# Mutating a nanobody against a nucleotidyltransferase domain-containing protein

A surface that mixes exposed hydrophobic side chains with charged ones poses a double problem: a binder must cover the greasy parts while offering a partner to any charge it shields from water. This site, on a nucleotidyltransferase domain-containing protein from an Anaerolineae bacterium, was such a surface.

Target sequence: MEEQTILTPEKLQYVLNEYKDLLLAELPGQIERLILFGSYARGDARAESDVDVMVIVNWPQTRLPNGFYPTYYNDPRWRKIIDLATDMMLKYTIVISPKVFSLERFEDGGEPLTREVKKEGVDLWQKNQILSTPGSPERMKD

Starting nanobody: QVQLQESGGGLVQAGGSLRLSCAASGNIDDLLFMGWYRQAPGKEREFVAAIGWSGRTSYADSVKGRFTISRDNAKNTVYLQMNSLKPEDTAVYYCASRLGRYWGQGTQVTVSS

Folding the sequences together gives this model.
């Protein structure tokens, strides 16, 4: 495995598209959004920078009485997301850093990370917007 | 914050074995992809082995078949089993997270001929 270098925009897009395609194939119907954030989204990445990706899922995640959300670290589906990122890292010699949030946790907006992602994130993929529904606008809003 | 502490280095005769350990602490998201690097005197640091959270591994060609990386996620510890050691394996071995975003202090391995 070689040292990580700064990814060109073309290579970054290629790797992220492959990761997206694998996620959608292995977790059908479970991914709501994929969002690039961090230094690659801001345009200030360095040679050692991670490719930060928020993976928004439709799995339950209920806030605990102490005000925090439980982690997915013991969930086999979370392990699949991590394993696919590992496959990209081994194949392309890059670090992909997935953060896995439920839609509810992401929309809550109470955490600094979700505010950062909402501010600077670049959508890689979003469920919906493909099917026409009665009375529903098709366009995505920022 | 990530902290990485290596142990298990030492002096060993050629053909011998050592097992290195890396005790890790910090946010699990920063510990998902772990590895070992080494630096011999007068050389640049080089990749040795890497391991993902579920145990998928990669090795440098120079150590393939002789070294085995493993991890115990319950203990947040990564291991490097080094067998059939050669004098050219002499180096400071570093535990790393995220392809070198975080480094340990290193542990010396010396292989005598």
């Amino acid at each position: 495995m070689e040292e990580q270098t700064i990814l060109t925009p073309e290579k970054l897009q290629y790797v992220l598209n492959e990761y997206k395609d694998l996620l959608l194939a292995e977790l059908p119907g479970q991914i709501e959004r994929l969002i690039l954030f961090g230094s690659y989204a801001r345009g200030d990445a360095r040679a050692e920078s991670d490719v930060d990706v928020m993976v928004i899922v439709n799995w339950p995640q209920t806030r605990l009485p102490n005000g925090f959300y439980p982690t997915y670290y013991n969930d086999p589906r979370w392990r699949k997301i991590i394993d696919l990122a590992t496959d990209m890292m081994l194949k392309y010699t890059i670090v992909i850093s997935p953060k896995v949030f439920s839609l509810e946790r992401f929309e809550d907006g109470g955490e600094p990370l979700t505010r950062e992602v909402k501010k600077e994130g670049v959508d890689l993929w979003q469920k919906n917007q493909i099917l026409s529904t009665p009375g529903s606008p098709e366009r995505m809003k920022d | 914050q990530v902290q990485l502490q290596e142990s298990g280095g030492g002096l060993v005769q050629a053909g011998g074995s050592l097992r290195l350990s890396c005790a890790a602490s910090g946010n699990i998201d920063d510990l998902l992809f772990m590895g070992w690097y080494r630096q011999a005197p007068g050389k640049e640091r080089e990749f040795v082995a890497a391991i993902g959270w579920s145990g998928r591994t990669s090795y440098a060609d120079s150590v393939k078949g002789r070294f085995t990386i493993s991890r115990d996620n319950a203990k947040n510890t990564v291991y490097l089993q080094m067998n059939s050691l050669k004098p050219e394996d002499t180096a400071v071995y570093y535990c790393a997270s995220r392809l070198g975003r975080y480094w340990g202090q290193g542990t010396q391995v010396t292989v005598s001929s």

Every structure and binding outcome here came from computation, not measurement. Residues are numbered sequentially along each chain, without an antibody numbering scheme.

In the starting model, the nanobody's CDR1 and CDR2 lay along the target helix from W78 to L90, with CDR1 also reaching target Y73 and K99. CDR3 met target M1, D50 and V95. In each round, a script mutated the incumbent, the best design so far.

## Round 1: S54R

In the predictions, S54R appeared to compromise binding severely. The CDR2 serine had hydrogen-bonded to target D83, whereas the arginine variant could not be placed reliably. Arginine can pair with aspartate, but it may have been too long here, or repelled by nearby target R79.

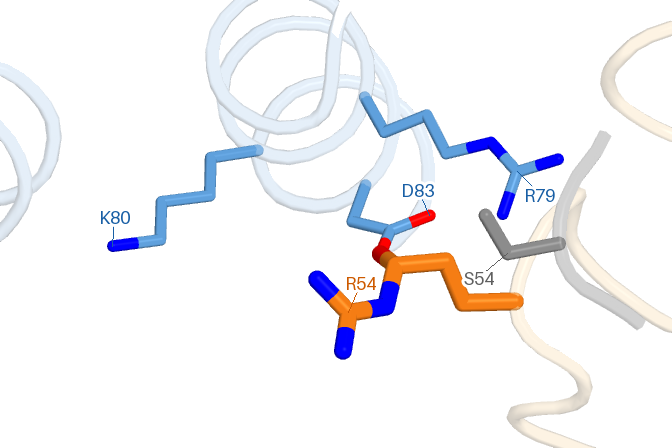
S54R near target R79, K80 and D83, with the old side chain in gray, the new one in orange and target residues in blue. Throughout, dashed lines are the polar contacts of just the one model drawn; the description keeps to bonds found in a majority of the models.

## Round 2: D29L

Introduced into the starting binder, D29L was a large setback for predicted binding. This CDR1 aspartate had made a hydrogen bond to target Y73 and a salt bridge to target K99. Leucine can form neither, which may explain why no convincing complex emerged.

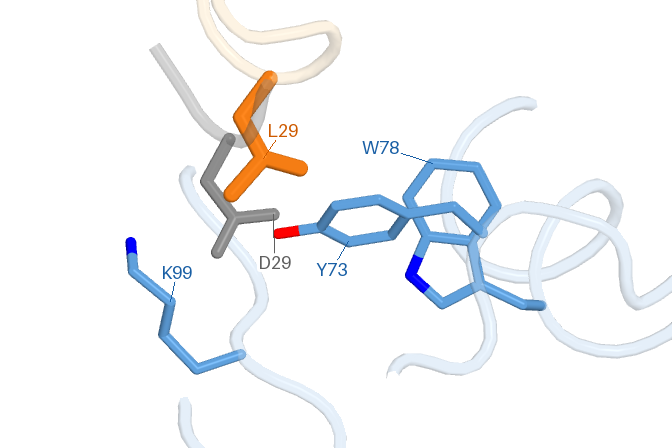
D29L with target Y73, W78 and K99.

## Round 3: R56N

Introducing R56N lowered the modelled affinity. In CDR2, asparagine replaced the salt bridge to target D87 with a hydrogen bond and leaned against target T86, while framework F47 lost touch with target M1. A neutral amide was probably a weaker partner for the acid. The starting design remained the incumbent.

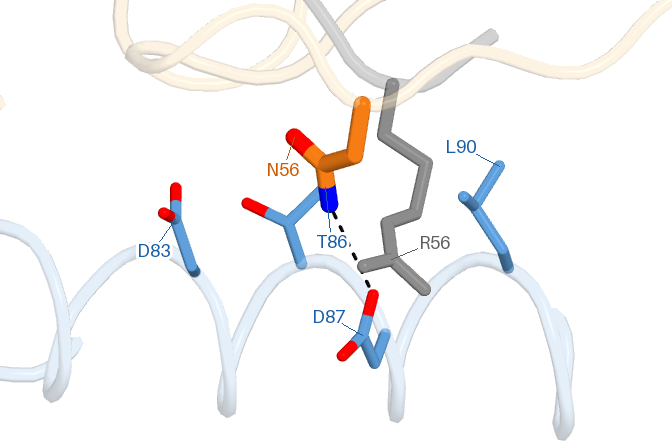
R56N with target D83, T86, D87 and L90.

## Round 4: A50V and T57A

By the computed ranking, A50V with T57A appeared to boost binding. In CDR2, A50 had made no lasting contact, but valine reached target M1 and M89. A57 gave up threonine's faint contact with target L90. Binder F33 gained target A85 and V95 while leaving L90, binder L99 gained target M89 while leaving I94, and binder D29 lost its salt bridge.

Valine's extra methyl groups plausibly filled space beside the methionines, although neither mutation was tested alone. Both were carried forward in the new incumbent.

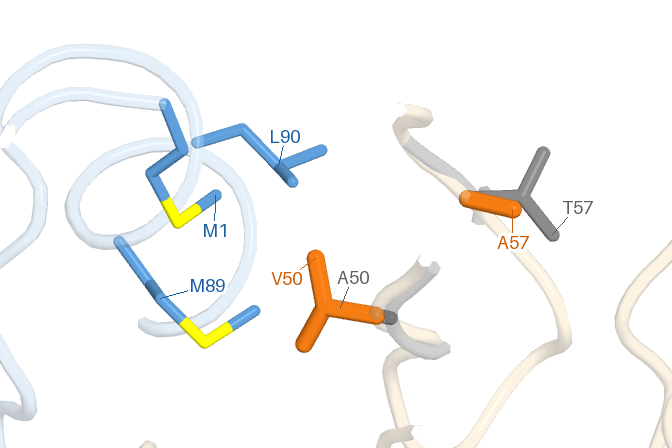
A50V and T57A with target M1, M89 and L90.

## Round 5: S54T

In the new incumbent, S54T was a setback for predicted binding. Threonine kept the hydrogen bond to target D83 and added packing against target R79 and D83, so the contacts did not explain the decline. Its branched side chain may have fitted this part of CDR2 less comfortably.

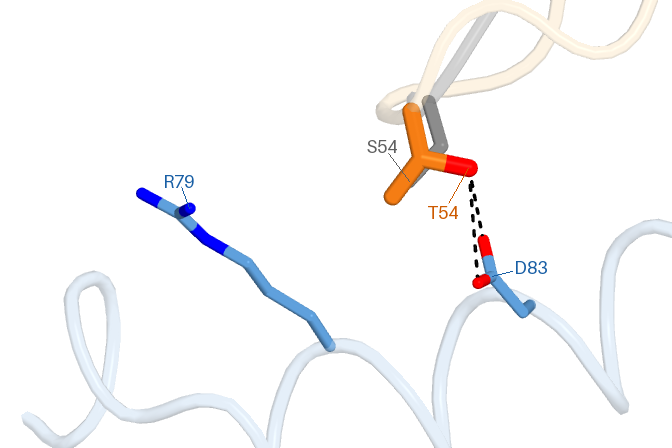
S54T with target R79 and D83.

## Round 6: L99V and R101Y

Introducing L99V and R101Y sharply lowered the expected affinity. In CDR3, L99 had nestled among target M1, Q4, M89, T93 and V95, while R101 grazed target E48, S49 and D50. The variant had no dependable binding geometry. Shorter hydrophobic reach, loss of a positive charge near acids, or both could have been responsible.

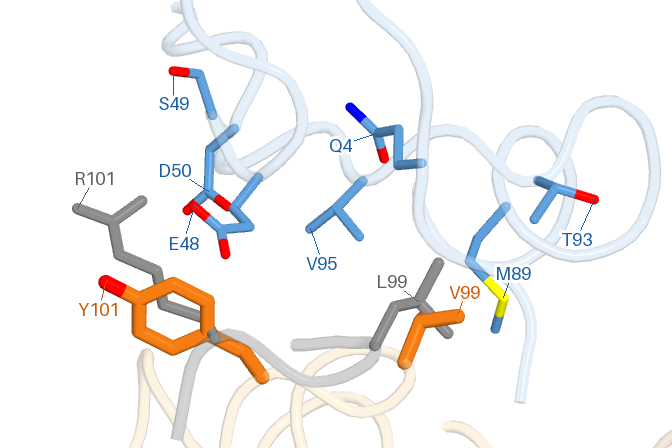
L99V and R101Y with target residues including E48, D50, M89 and V95.

## Round 7: W53Y

As modelled, W53Y appeared to compromise binding badly. The CDR2 tryptophan had rested on target W78 and I82. Tyrosine kept W78 but exchanged I82 for R79, and binder R56 and L99 also shed contacts. The larger indole ring probably covered this hydrophobic stretch of helix better.

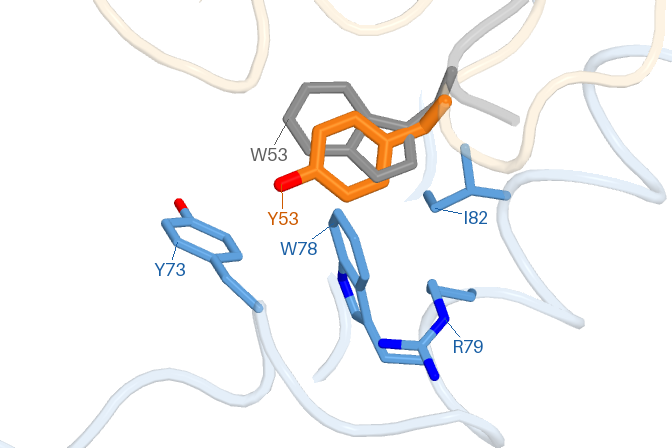
W53Y with target Y73, W78, R79 and I82.

## Round 8: F33P and R56S

Introduced together, F33P and R56S were a major setback for computed binding. In CDR1, proline retained target T86 and M89 but lost phenylalanine's contacts with A85 and V95. Serine merely brushed target D87, where arginine had formed a salt bridge. Either loss could have mattered, and gains elsewhere, including a hydrogen bond from binder R98 to target S97, did not compensate.

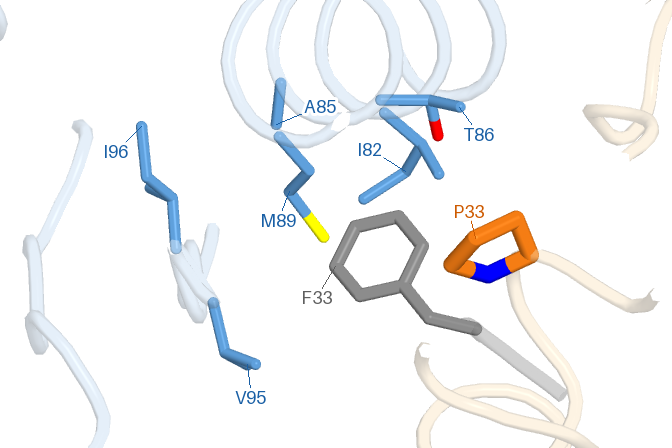
F33P with target residues including A85, T86, M89 and V95.

## Round 9: I28F

Introducing I28F greatly reduced the predicted affinity. The CDR1 isoleucine had lain against target Y73, and with phenylalanine the nanobody's placement became uncertain. Aromatic rings can stack favorably, but only with suitable room and orientation, which may have been lacking here.

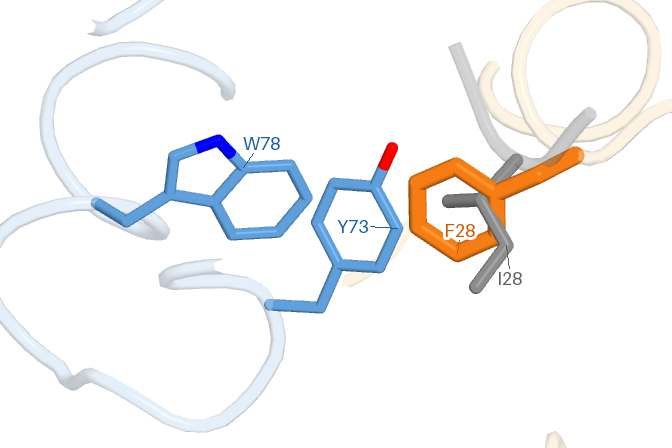
I28F with target Y73 and W78.

## Round 10: L32V and S54G

According to the calculations, L32V with S54G appeared to weaken binding substantially. In CDR1, leucine had spanned target W78 and I82, but the shorter valine reached only I82. Glycine, having no hydroxyl, lost the hydrogen bond to target D83. The costs of the lost packing and the lost polar bond could not be separated.

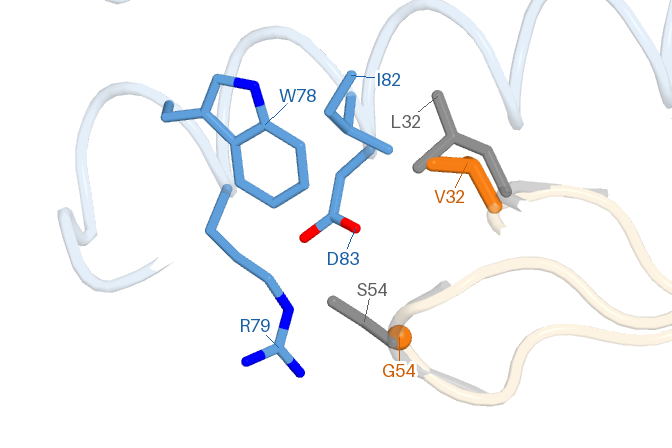
L32V and S54G with target W78, R79, I82 and D83.

## Round 11: S58F

Placed in the incumbent, S58F was a severe setback for modelled binding. The CDR2 serine had only skimmed target L90. Although phenylalanine is chemically suited to a leucine neighbor, the variant yielded no trustworthy complex. Crowding was one possibility, but the contacts offered no clear explanation.

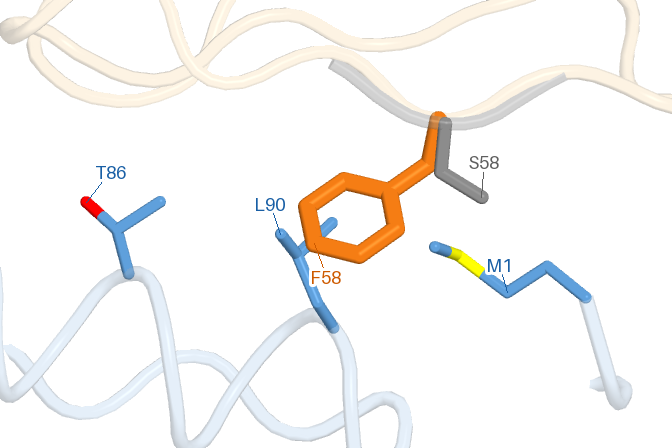
S58F, laid onto the earlier design's pose, with target M1, T86 and L90.

## Round 12: L32W and R98Y

Introducing L32W and R98Y cut the expected affinity steeply. Binder L32 had fitted against target W78 and I82, and R98 in CDR3 had paired with target D50. The variant's orientation was unresolved. Tryptophan may have been too bulky and tyrosine could not supply the charge, but neither effect was isolated.

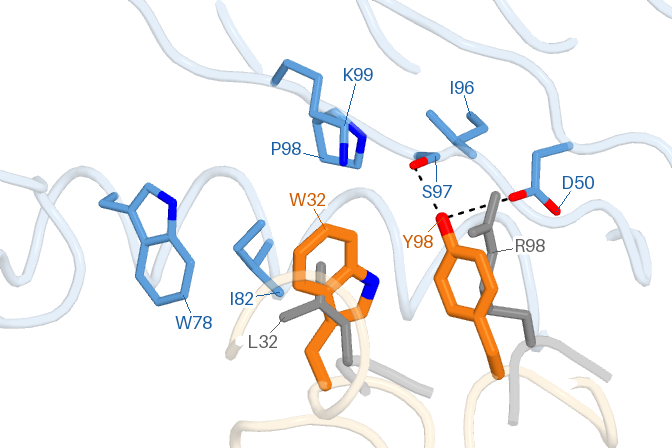
L32W and R98Y with target residues including D50, W78, I82 and S97.

## Round 13: R98K

In the predictions, R98K appeared to boost binding greatly. Lysine preserved the salt bridge to target D50 while adding packing against target V95 and a hydrogen bond to target S97. Binder D29 regained its salt bridge to target K99, although binder R56 lost contact with target L90.

Lysine's compact ammonium group probably fitted between these partners better than arginine's broad guanidinium, a reminder that equal charges can differ usefully in shape. R98K joined A50V and T57A in the new incumbent.

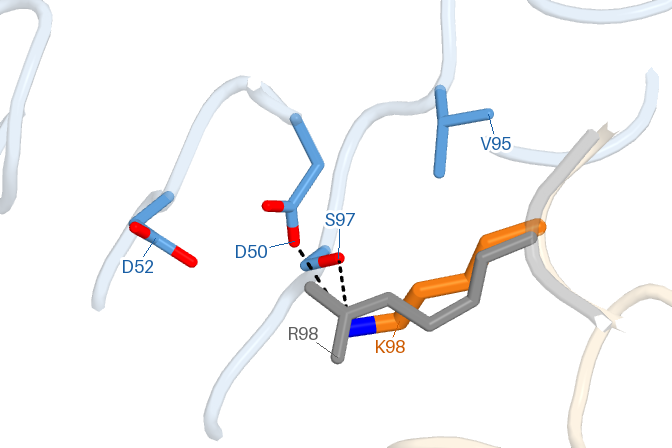
R98K with target D50, D52, V95 and S97.

## Round 14: N27V and L99F

Added to this incumbent, N27V and L99F were a large setback for predicted binding. In CDR1, valine lost asparagine's marginal contact with target Y73. Phenylalanine gained target I94 but gave up M1 and Q4, and binder D29 and F33 lost some packing. The ring may have shifted the interface, though N27V could also have contributed.

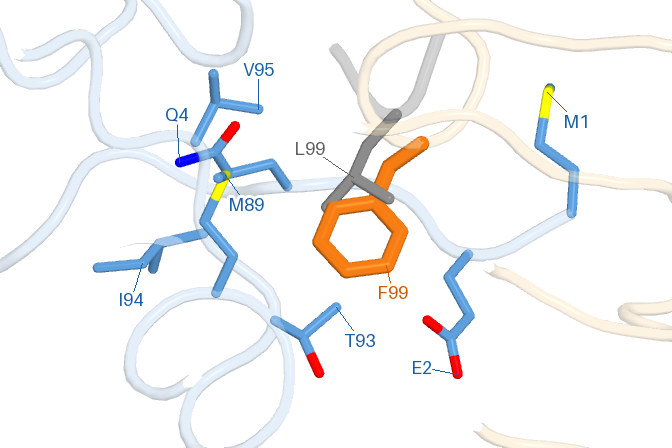
L99F with target residues including M1, Q4, M89, I94 and V95.

## Round 15: G52A and L99I

Introducing G52A and L99I strongly lowered the computed affinity. In CDR2, alanine pressed on target T86, which glycine had scarcely reached. Isoleucine lost target Q4 and M89 while gaining I94, and binder D29 and F33 again lost packing. Either the added methyl or the altered branching might have unsettled a close fit.

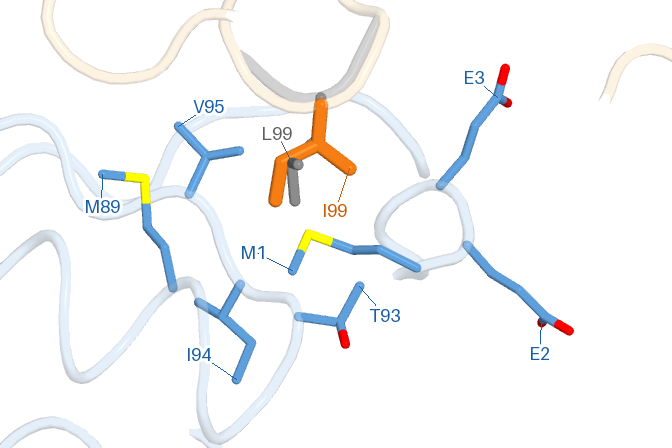
L99I with target residues including M1, M89, T93, I94 and V95.

## Round 16: I28L and L32V

As computed, I28L with L32V appeared to compromise binding heavily. Binder L28 kept target Y73 and additionally reached W78, while V32 again lost W78 and held only I82. This suggested that a neighbor could not simply take over the packing of L32, although L32V was never tested alone.

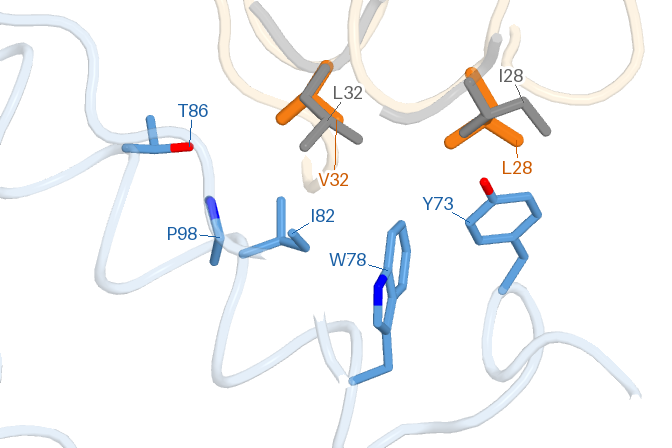
I28L and L32V with target residues including Y73, W78 and I82.

## Round 17: D29R

Introduced into the incumbent, D29R was a major setback for expected binding. Aspartate had engaged target Y73 and K99, and reversing its charge left no credible docking arrangement. Arginine may have repelled the lysine. Together with D29L, this pointed to a need for the carboxylate.

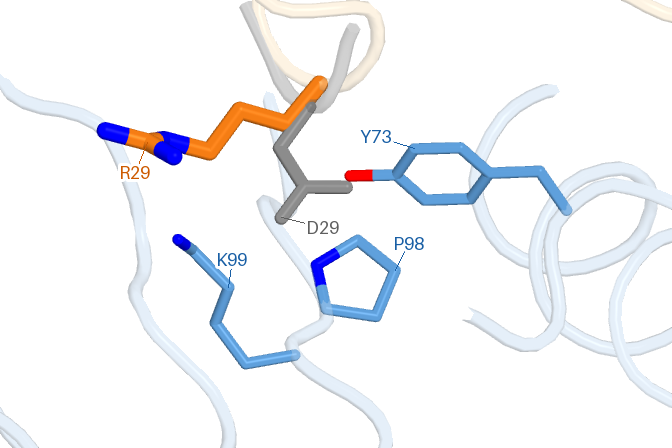
D29R with target Y73, P98 and K99.

## The resulting design

The best design carried A50V, T57A and R98K. Its predicted binding was far better than that of the starting nanobody, and its interface was modelled with confidence.

Final sequence: QVQLQESGGGLVQAGGSLRLSCAASGNIDDLLFMGWYRQAPGKEREFVAVIGWSGRASYADSVKGRFTISRDNAKNTVYLQMNSLKPEDTAVYYCASKLGRYWGQGTQVTVSS

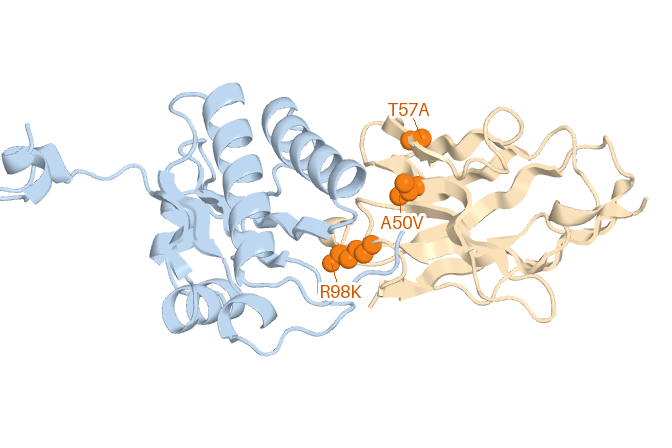
The whole final complex, with the target in pale blue, the binder in pale orange and the side chains changed by A50V, T57A and R98K as orange spheres.

## What this target wants from a binder

The predictions favored closely sized hydrophobic side chains: binder I28 against target Y73, L32 and W53 over target W78 and I82, and F33 and L99 around target M89 and V95. Valine at binder position 50, tested only alongside T57A, added packing on target M89.

Around that core, they favored matched polar partners: an acid at binder position 29 for target Y73 and K99, serine's small hydroxyl at 54 for target D83, and arginine at 56 for target D87. The clearest single gain came from lysine at 98, which engaged target D50, V95 and S97 together.

They disfavored removing those charges or adding bulk at binder positions 28, 54 and 58, as well as shrinking the ring at 53. Every design that replaced binder L32, F33 or L99 also fared much worse, though always with a second mutation present. On this surface, even a conservative substitution had to suit the available shape to improve predicted binding.